The target is a Clp R domain-containing protein from Streptosporangiaceae, and the sequence shown may be only one domain of it. Clp R domains are best known as the N-terminal, helical regions of Clp-family chaperones. The binder is an antibody Fv, a VH paired with a VL, and each chain is numbered sequentially from its first residue. Every structure and every change in binding described here was computed, not measured.

Target sequence: MLRGLIRRRKVLHRPLERLLTDRARKALEAAGREARILGDDHPTSRHLLAGLARRDDSVAVMVLTRLGVDAGRTRIRAPEADLRSIVGQARLQAAGLGHAYIGTEHLLLGLIRQEGPQALGVGLEETRTQVVAVLHGR

Starting VH and VL: VH: QVQLVQSGAEVKKPGASVKVSCKASGYDFTFNKIGWFRQAPGQGLEWIGDIDPDDGETNYNEIFKGKATMTADTSTNTAYMELSSLRSEDTAVYYCSRRTAGFAFDYWGQGTLVTVSS VL: DIQMTQRPDSLSASVGDRVTMSCKSSQSLYKSQFKMNFLTWYQQKPGQPPKLLIYWASTRQSGVPDRFSGSGSGTDFTFTISSLQPEDIATYYCQNSYKSPRTFGQGTKVEIK

Predicted starting complex, target first:
């Protein structure tokens, strides 16, 4: 309990750059690069999904694969959720799990929260269950 | 349907170069890395390398550095692999494939036979 | 480099038989962060490209029949066909998915008696 409260406080209040795992940071950087290359005004859920998909030894990709989701064949429809709102939700998802960091799994949960279940064909709760399963080696 | 379609067979003389193409369809090309593989007649598979089609980043098997050059063109959804300074032992079928979870390769091109003979 | 050794080089079995083959790596393929083994199995029929069957040692690719399965951990892995079918005539390869370079076993050729 005390450790969970400390982790929740850390992830809710610390600067993002101190919370990101290496793979999560790389996924966000890739999303930003893709938006610039495509000439888009700002990075969105589609750009993040591309960045996550290329981290193919990440928790996010493991979860998507276990759920039967092919990220390159999913449909995210306009208006696409803004990356900043997804990151904000990722922080809340990490807090809800009692985690003191933001990994690719939390970015995925944030993406699904902001886009809804139709974007990837999977809901938030079933995805969260798979995140927990992967993290515990199940 | 995810599909990778490769360019046709090539016959080359020693010392020449060849460029094999791999056109992807049925998915967003920038979402997955593309791997290249070699299979000599009657032999097993060798991994040549991977390319990230989004930023062009490559990772080569050391034994193919200087031999193989991988590129990608997102405007045509096509990956390329060029082999230089061909020798008779480069005679093989060359495959492209889409990389997926666990560094596995889930969709494969039909293969391109490159024959190097004098 | 991680060397992958498959046994046997070839086997012959009747339709309906259980078929097993092994793949041994020179180094552990287990990643403790994920508690998973990064080992992949492919099927290759003559004149065709490889087809992905199993990844993460035991996870079946979508659309792959239930008769195909993988097991094992660390350096020792087993691939099983629970009831051999005529269309399963092929060479089966294991692949190191743990680190570069992505090395393959030499293959196990499966034939029908």
């Amino acid at each position: 309990m005390l450790r969970g409260l400390i982790r929740r406080r850390k992830v809710l209040h610390r600067p993002l750059e101190r919370l990101l795992t290496d793979r999560a940071r790389k996924a966000l950087e890739a999303a930003g690069r893709e938006a610039r290359i495509l000439g888009d005004d700002h990075p969105t859920s589609r750009h993040l999904l591309a960045g996550l998909a290329r981290r193919d030894d990440s928790v996010a990709v493991m979860v998507l694969t276990r759920l039967g989701v092919d990220a390159g064949r999913t449909r995210i429809r306009a208006p696409e959720a803004d990356l900043r709102s997804i990151v904000g939700q990722a922080r809340l998802q990490a807090a809800g799990l009692g985690h003191a960091y933001i990994g690719t799994e939390h970015l995925l949960l944030g993406l699904i929260r902001q886009e809804g279940p139709q974007a990837l064909g999977v809901g938030l709760e079933e995805t969260r269950t798979q995140v927990v399963a992967v993290l515990h080696g199940r | 349907q995810v599909q990778l379609v490769q360019s046709g067979a090539e016959v080359k003389k020693p010392g020449a170069s060849v460029k094999v193409s791999c056109k992807a369809s049925g998915y967003d090309f920038t979402f997955n890395k593309i791997g290249w593989f070699r299979q000599a007649p009657g032999q097993g598979l060798e991994w040549i390398g991977d390319i990230d089609p989004d930023d062009g980043e490559t990772n080569y098997n050391e034994i193919f550095k200087g031999k193989a050059t991988m590129t990608a063109d997102t405007s045509t959804n096509t990956a390329y692999m060029e082999l230089s300074s061909l020798r008779s032992e480069d005679t093989a079928v060359y495959y492209c494939s889409r990389r997926t979870a666990g560094f596995a390769f889930d969709y494969w091109g039909q293969g391109t036979l490159v024959t190097v003979s004098s | 480099d991680i060397q992958m050794t498959q046994r046997p080089d070839s086997l012959s079995a009747s339709v309906g038989d259980r078929v097993t083959m092994s793949c041994k790596s020179s180094q552990s393929l287990y990643k403790s962060q994920f508690k998973m083994n990064f080992l992949t199995w492919y099927q290759q029929k003559p004149g065709q490209p490889p087809k992905l069957l199993i990844y993460w040692a035991s996870t079946r690719q979508s659309g792959v029949p239930d008769r195909f399965s993988g097991s094992g951990s660390g350096t020792d892995f087993t691939f099983t066909i629970s009831s051999l079918q005529p269309e399963d005539i092929a060479t089966y390869y294991c692949q190191n998915s743990y680190k570069s370079p992505r090395t393959f076993g030499q293959g196990t050729k499966v034939e029908i008696k």

The site on the target combines helices with the loops between them. It has three characters. Arginines (Arg23, Arg46, Arg54, Arg66, Arg73) make much of it positively charged. Asp56, Asp57 and Asp70 form acidic spots in the loops. Between them lie small or greasy surfaces: Leu49, Ala50, Ala53, Ala71 and Gly72 in one patch, Val61, Met62 and Thr65 in another.

In the starting model, VH covered the first patch with Phe31 of CDR-H1, while Tyr27 and Asp28 lay against target Gly72. VH Asp52 and Asp54 of CDR-H2 paired with target Arg54, and Arg98 and Arg99 of CDR-H3 paired with target Asp70 and Asp56. VH Ala101 rested on Thr65 and Phe103 on Asp57. From VL, Phe34 and Met36 of CDR-L1, framework Tyr55 and Trp56 of CDR-L2 gathered around Met62 and Thr65. This was the first working design.

The first variant carried the edit VH Phe31→Ser, in CDR-H1. By the model it was far less likely to bind, and the working design stayed. Phe31 had been spread over Leu49, Ala50, Ala53, Ala71 and Gly72 of the target; Ser31 could not be placed there with confidence. A likely reason is size: serine is too small to cover that patch.

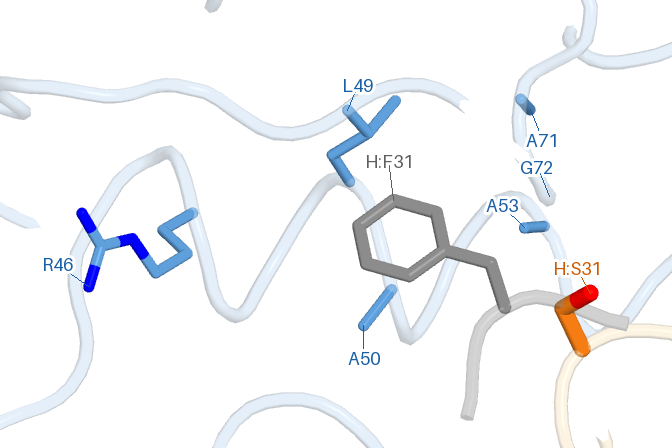
VH Phe31→Ser, with the old side chain in gray, the new one in orange and target residues Arg46, Leu49, Ala50, Ala53, Ala71 and Gly72 in blue. In every panel, a dashed line is a polar contact in that particular model; a bond that most other predictions lack is treated as absent in the text.

The next variant paired VH Gly26→Leu, in CDR-H1, with VH Gly102→Asp, in CDR-H3. Its computed binding went down sharply, so neither edit was kept. Both glycines had touched the target only lightly, Gly26 at Arg73 and Gly102 at Asp56, and neither replacement settled into a trustworthy position. Asp102 would bring negative charge towards an acidic residue, which may have hurt, but the pair cannot be separated.

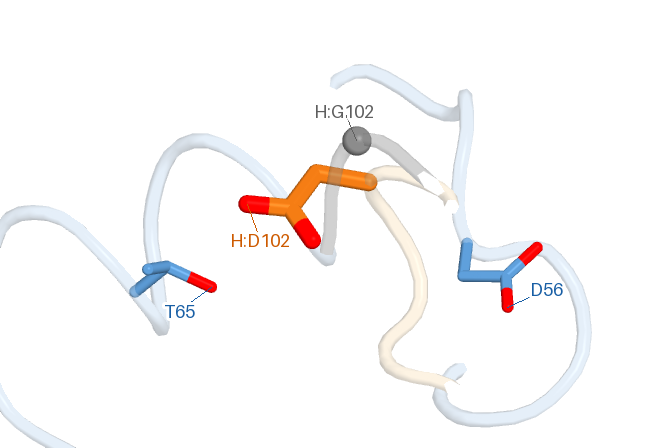
VH Gly102→Asp, laid onto the earlier design's pose, with target residues Asp56 and Thr65.

VL Gln33→Trp, in CDR-L1, was then tried alone. It was expected to be a far weaker binder, and the working design was unchanged. Gln33 had only brushed target Arg23, and the model gave no dependable placement for Trp33. The much larger side chain was perhaps hard to accommodate.

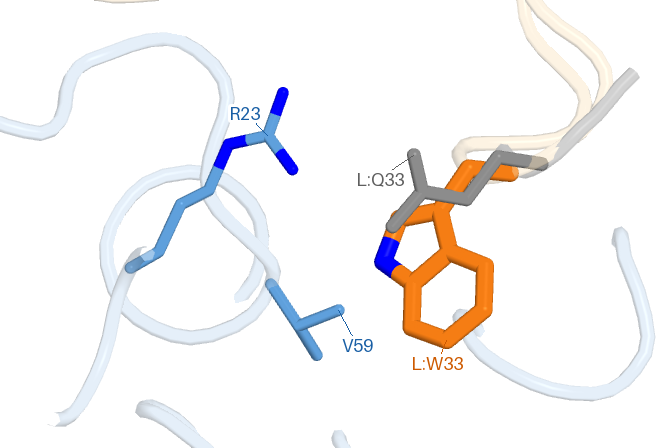
VL Gln33→Trp, laid onto the earlier design's pose, with target residues Arg23 and Val59.

Another variant returned to CDR-H1 with VH Phe31→Met. It brought a plain predicted loss and was set aside. Methionine is greasy and fairly large, yet the model could not confidently seat it on the patch that Phe31 had covered. Met31 lacks an aromatic ring, which may be what this surface favors.

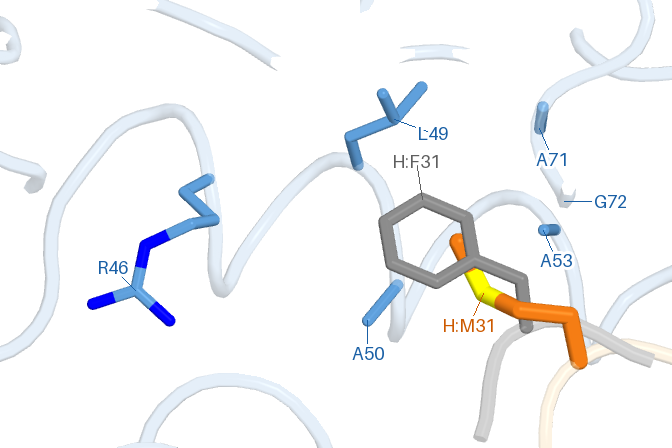
VH Phe31→Met, with target residues Arg46, Leu49, Ala50, Ala53, Ala71 and Gly72.

In CDR-H3, the edit was VH Phe103→Met. This variant was far more likely to bind, by the model, and became the working design. Met103 still lay against target Asp57, as Phe103 had, so the local contact does not account for the gain. Elsewhere, VH Asp28 now formed a salt bridge with target Arg46, and this pairing of opposite charges may have contributed.

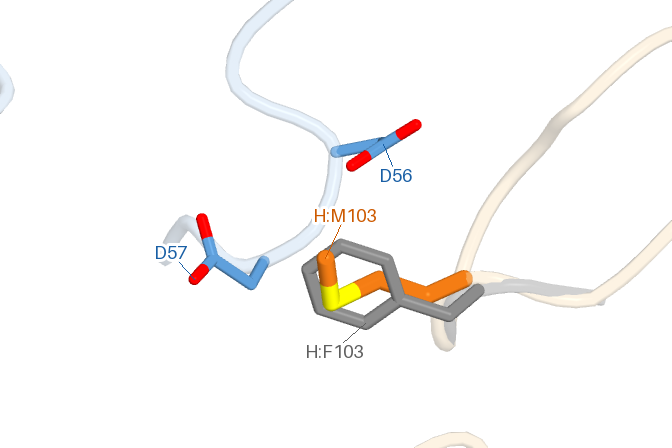
VH Phe103→Met, with target residues Asp56 and Asp57.

On this new background, VH Gly26→Phe in CDR-H1 was combined with VH Ala101→Asp in CDR-H3. A large predicted loss followed, and Met103 alone was carried forward. Gly26 had made slight contact with Arg73 and Ala101 had rested on Thr65; neither new side chain was placed reliably. Exchanging a small nonpolar residue for a charged one at 101 may have been costly, though Phe26 could equally be to blame.

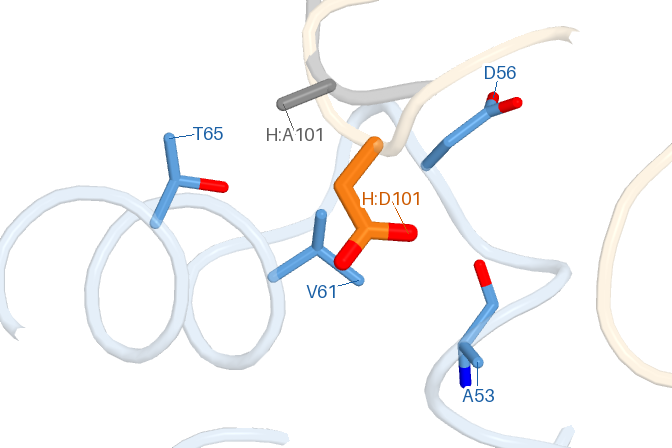
VH Ala101→Asp, laid onto the earlier design's pose, with target residues Ala53, Asp56, Val61 and Thr65.

Two aromatic residues were edited together in the next variant, VH Phe31→Val and VL Phe34→Tyr. Computed binding again went down by a wide margin, leaving the working design in place. Phe31 had its usual broad patch, and VL Phe34 lay against Ser58, Val59 and Met62 of the target. Confidence in both positions was lost. Valine is smaller than phenylalanine and not aromatic, which probably left the patch poorly covered, but the share due to Tyr34 is unknown.

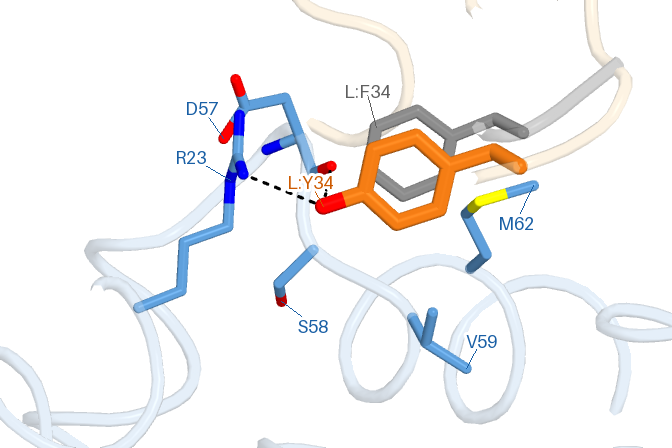
VL Phe34→Tyr, with target residues Arg23, Asp57, Ser58, Val59 and Met62.

VH Phe31→Ile tested a larger aliphatic side chain at the same position. It was expected to be a weaker binder, by a plain margin, and was not kept. Ile31 did find a pose, touching Ala50, Ala53, Arg54 and Gly72, but it gave up Leu49 and Ala71. VH Thr30 gained a hydrogen bond to target Arg54, while VH Asp28, Asp52 and Asp55 lost salt bridges to Arg46, Arg54 and Arg33. As with methionine, the missing aromatic ring is a plausible reason.

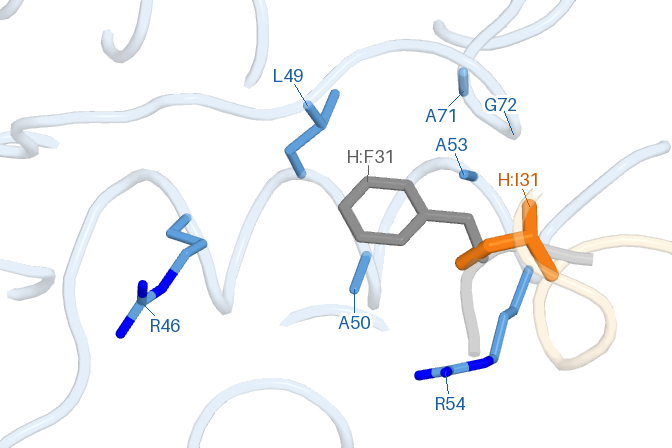
VH Phe31→Ile, with target residues Arg46, Leu49, Ala50, Ala53, Arg54, Ala71 and Gly72.

In CDR-L2, the edit was VL Thr59→Asp. The model predicted a large loss, and Thr59 was retained. Thr59 had no lasting contact with the target, whereas Asp59 formed a salt bridge with Arg66. Against that gain, VH Asp28 and Asp55 lost their salt bridges to Arg46 and Arg33, and VL Trp56 lost its contact with Thr65. One new charge pair may not have repaid those losses.

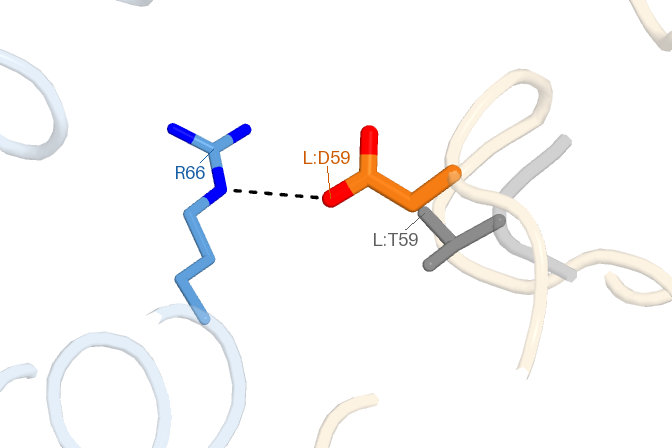
VL Thr59→Asp, with target residue Arg66.

VL Met36→Gln, in CDR-L1, made the next variant. It was far less likely to bind, by the model, so Met36 remained. Both side chains lay against target Met62, and no other contact was seen to change. The contacts therefore do not explain the size of the drop.

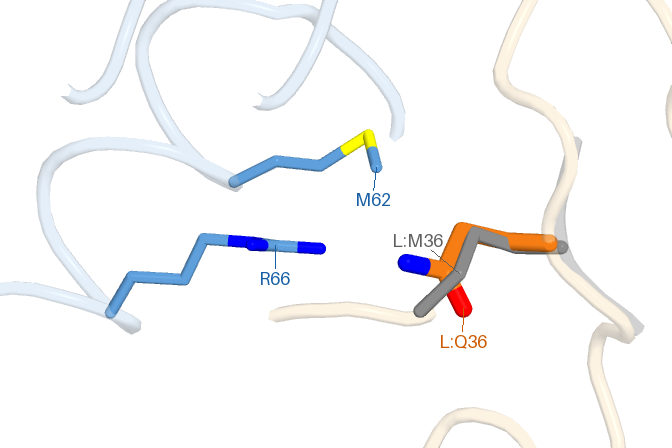
VL Met36→Gln, with target residues Met62 and Arg66.

Neighboring residues of CDR-H1 were then edited together, VH Tyr27→Gln and VH Asp28→His. The result was a severe predicted loss, and both originals stayed. Tyr27 had rested on Gly72; Asp28 had contacted Gly72, shared a backbone-to-backbone hydrogen bond with it, and paired with Arg46. Neither new residue was placed with confidence. Removing aspartate's negative charge beside an arginine may be part of the cause, but the edits were not tested apart.

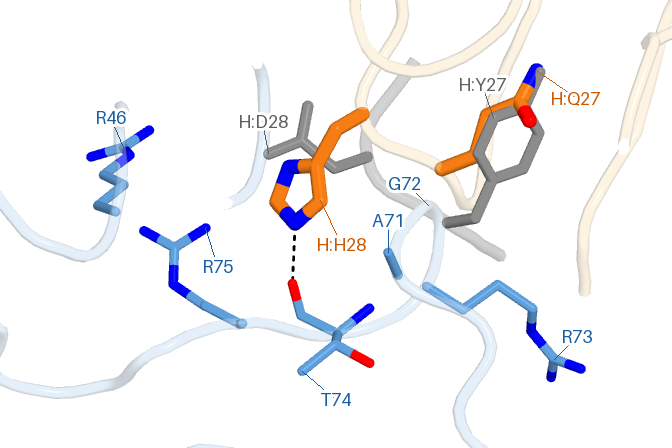
VH Tyr27→Gln and Asp28→His, with target residues Arg46, Ala71, Gly72, Arg73, Thr74 and Arg75.

The next variant changed CDR-H3 at two adjoining positions, VH Arg99→Glu and VH Thr100→Leu. It was expected to bind far more weakly, and the working design held. Arg99 had formed a salt bridge with target Asp56; Glu99 put a like charge near it, a probable source of repulsion. Leu100 lost the faint contact Thr100 had made with Asp56. VH Lys33 picked up a salt bridge to Asp56, but Met103 came away from Asp57 and Ala101 moved from Thr65 to Val61. The part played by Leu100 remains open.

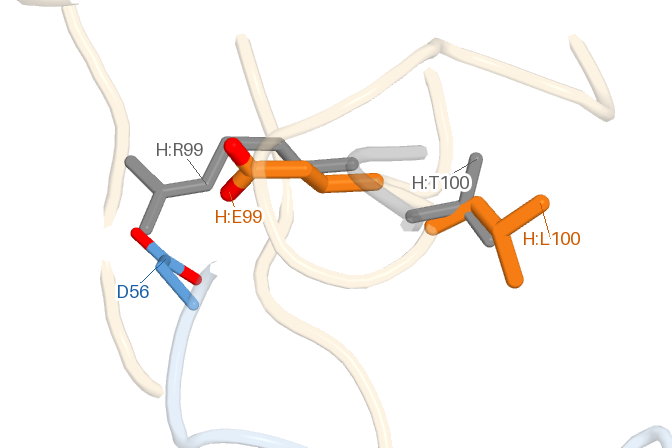
VH Arg99→Glu and Thr100→Leu, with target residue Asp56.

VH Phe31→Tyr was next combined with VL Thr59→Asp, an edit already seen alone. Computed binding went up plainly, and both edits entered the working design. Tyr31 covered Ala50, Ala53, Arg54, Ala71 and Gly72, giving up Leu49, while Asp59 again paired with Arg66. VH Thr30 gained a hydrogen bond to Arg54, although Asp28 and Asp52 lost their salt bridges to Arg46 and Arg54. Since Asp59 alone had fared badly on the same background, Tyr31 appears to make the difference in its presence, perhaps because it keeps an aromatic ring on the patch. Tyr31 without Asp59 was not tried.

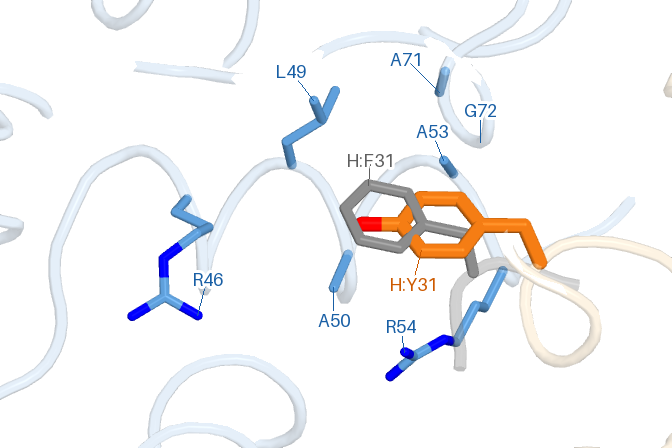
VH Phe31→Tyr, with target residues Arg46, Leu49, Ala50, Ala53, Arg54, Ala71 and Gly72.

A further variant joined VH Asp54→Asn, in CDR-H2, to VL Phe38→Trp, in CDR-L1. Predicted binding was essentially unchanged, and the working design was kept as it was. Asn54 still lay against target Arg54 but, being uncharged, lost the salt bridge. Trp38 rested on Asp57, where Phe38 had made only slight contact. A small loss and a small gain may have cancelled, but the pair does not show this.

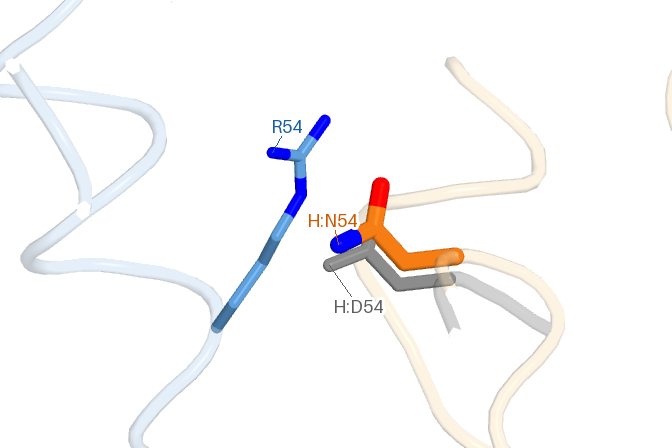
VH Asp54→Asn, with target residue Arg54.

VL Met36→Gln then came back, this time with VL Arg102→Tyr in CDR-L3. The variant was plainly more likely to bind, by the model, and both edits were carried forward. Gln36 kept its contact with Met62 but lost the one Met36 had made with Val134. Neither Arg102 nor Tyr102 held a steady contact with the target, so the contacts leave the gain unexplained. Gln36 had done badly earlier, but on a background without Tyr31 and Asp59, so the improvement cannot be credited to Tyr102 alone.

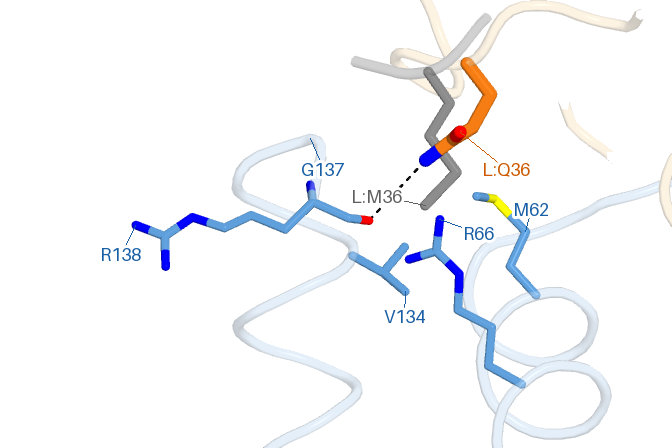
VL Met36→Gln, with target residues Met62, Arg66, Val134, Gly137 and Arg138.

That variant was the best design overall, and its predicted binding was far better than the start's. It carries VH Phe31→Tyr and Phe103→Met, with VL Met36→Gln, Thr59→Asp and Arg102→Tyr.

Final VH and VL: VH: QVQLVQSGAEVKKPGASVKVSCKASGYDFTYNKIGWFRQAPGQGLEWIGDIDPDDGETNYNEIFKGKATMTADTSTNTAYMELSSLRSEDTAVYYCSRRTAGMAFDYWGQGTLVTVSS VL: DIQMTQRPDSLSASVGDRVTMSCKSSQSLYKSQFKQNFLTWYQQKPGQPPKLLIYWASDRQSGVPDRFSGSGSGTDFTFTISSLQPEDIATYYCQNSYKSPYTFGQGTKVEIK

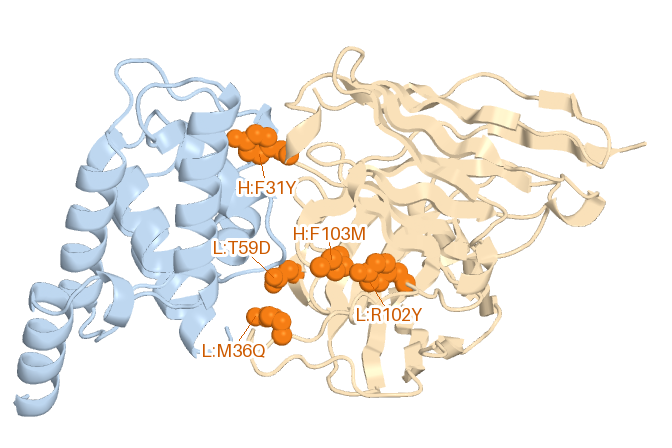
The whole final complex, with the target in pale blue, the binder in pale orange and the side chains that differ from the start as orange spheres.

What this target wants, so far as the predictions go, begins with an aromatic side chain at VH 31 to cover the patch around Ala50, Ala53 and Gly72. Tyrosine did well there alongside VL Asp59, and phenylalanine served before it; serine, methionine and isoleucine all lost ground, as did valine in a paired variant. At VH 103, methionine was favored over phenylalanine, for reasons the contacts only partly show.

Charge should be matched to its surroundings. The predictions favor arginine at VH 99, facing target Asp56, and the final model also keeps VH Arg98 against Asp70. Acidic residues suit the arginine-rich side, with VH Asp54 at Arg54 and VL Asp59 at Arg66. Even so, Asp59 helped only in company with Tyr31, and losing the charge at VH 54 cost nothing visible when VL Trp38 came with it. A salt bridge is thus no guarantee of a better design.

Around Met62 and Thr65, the final model relies on VL Phe34, Tyr55 and Trp56, with VH Ala101 also on Thr65. Gln36 was favorable only in the later background with Tyr102. The predictions advise against tryptophan at VL 33 and acid at VH 99. They also urge caution about bulk at VH Gly26, acid at VH 101 or 102, and replacing VH Tyr27 and Asp28, though those edits were tried only in pairs and their separate effects remain unknown.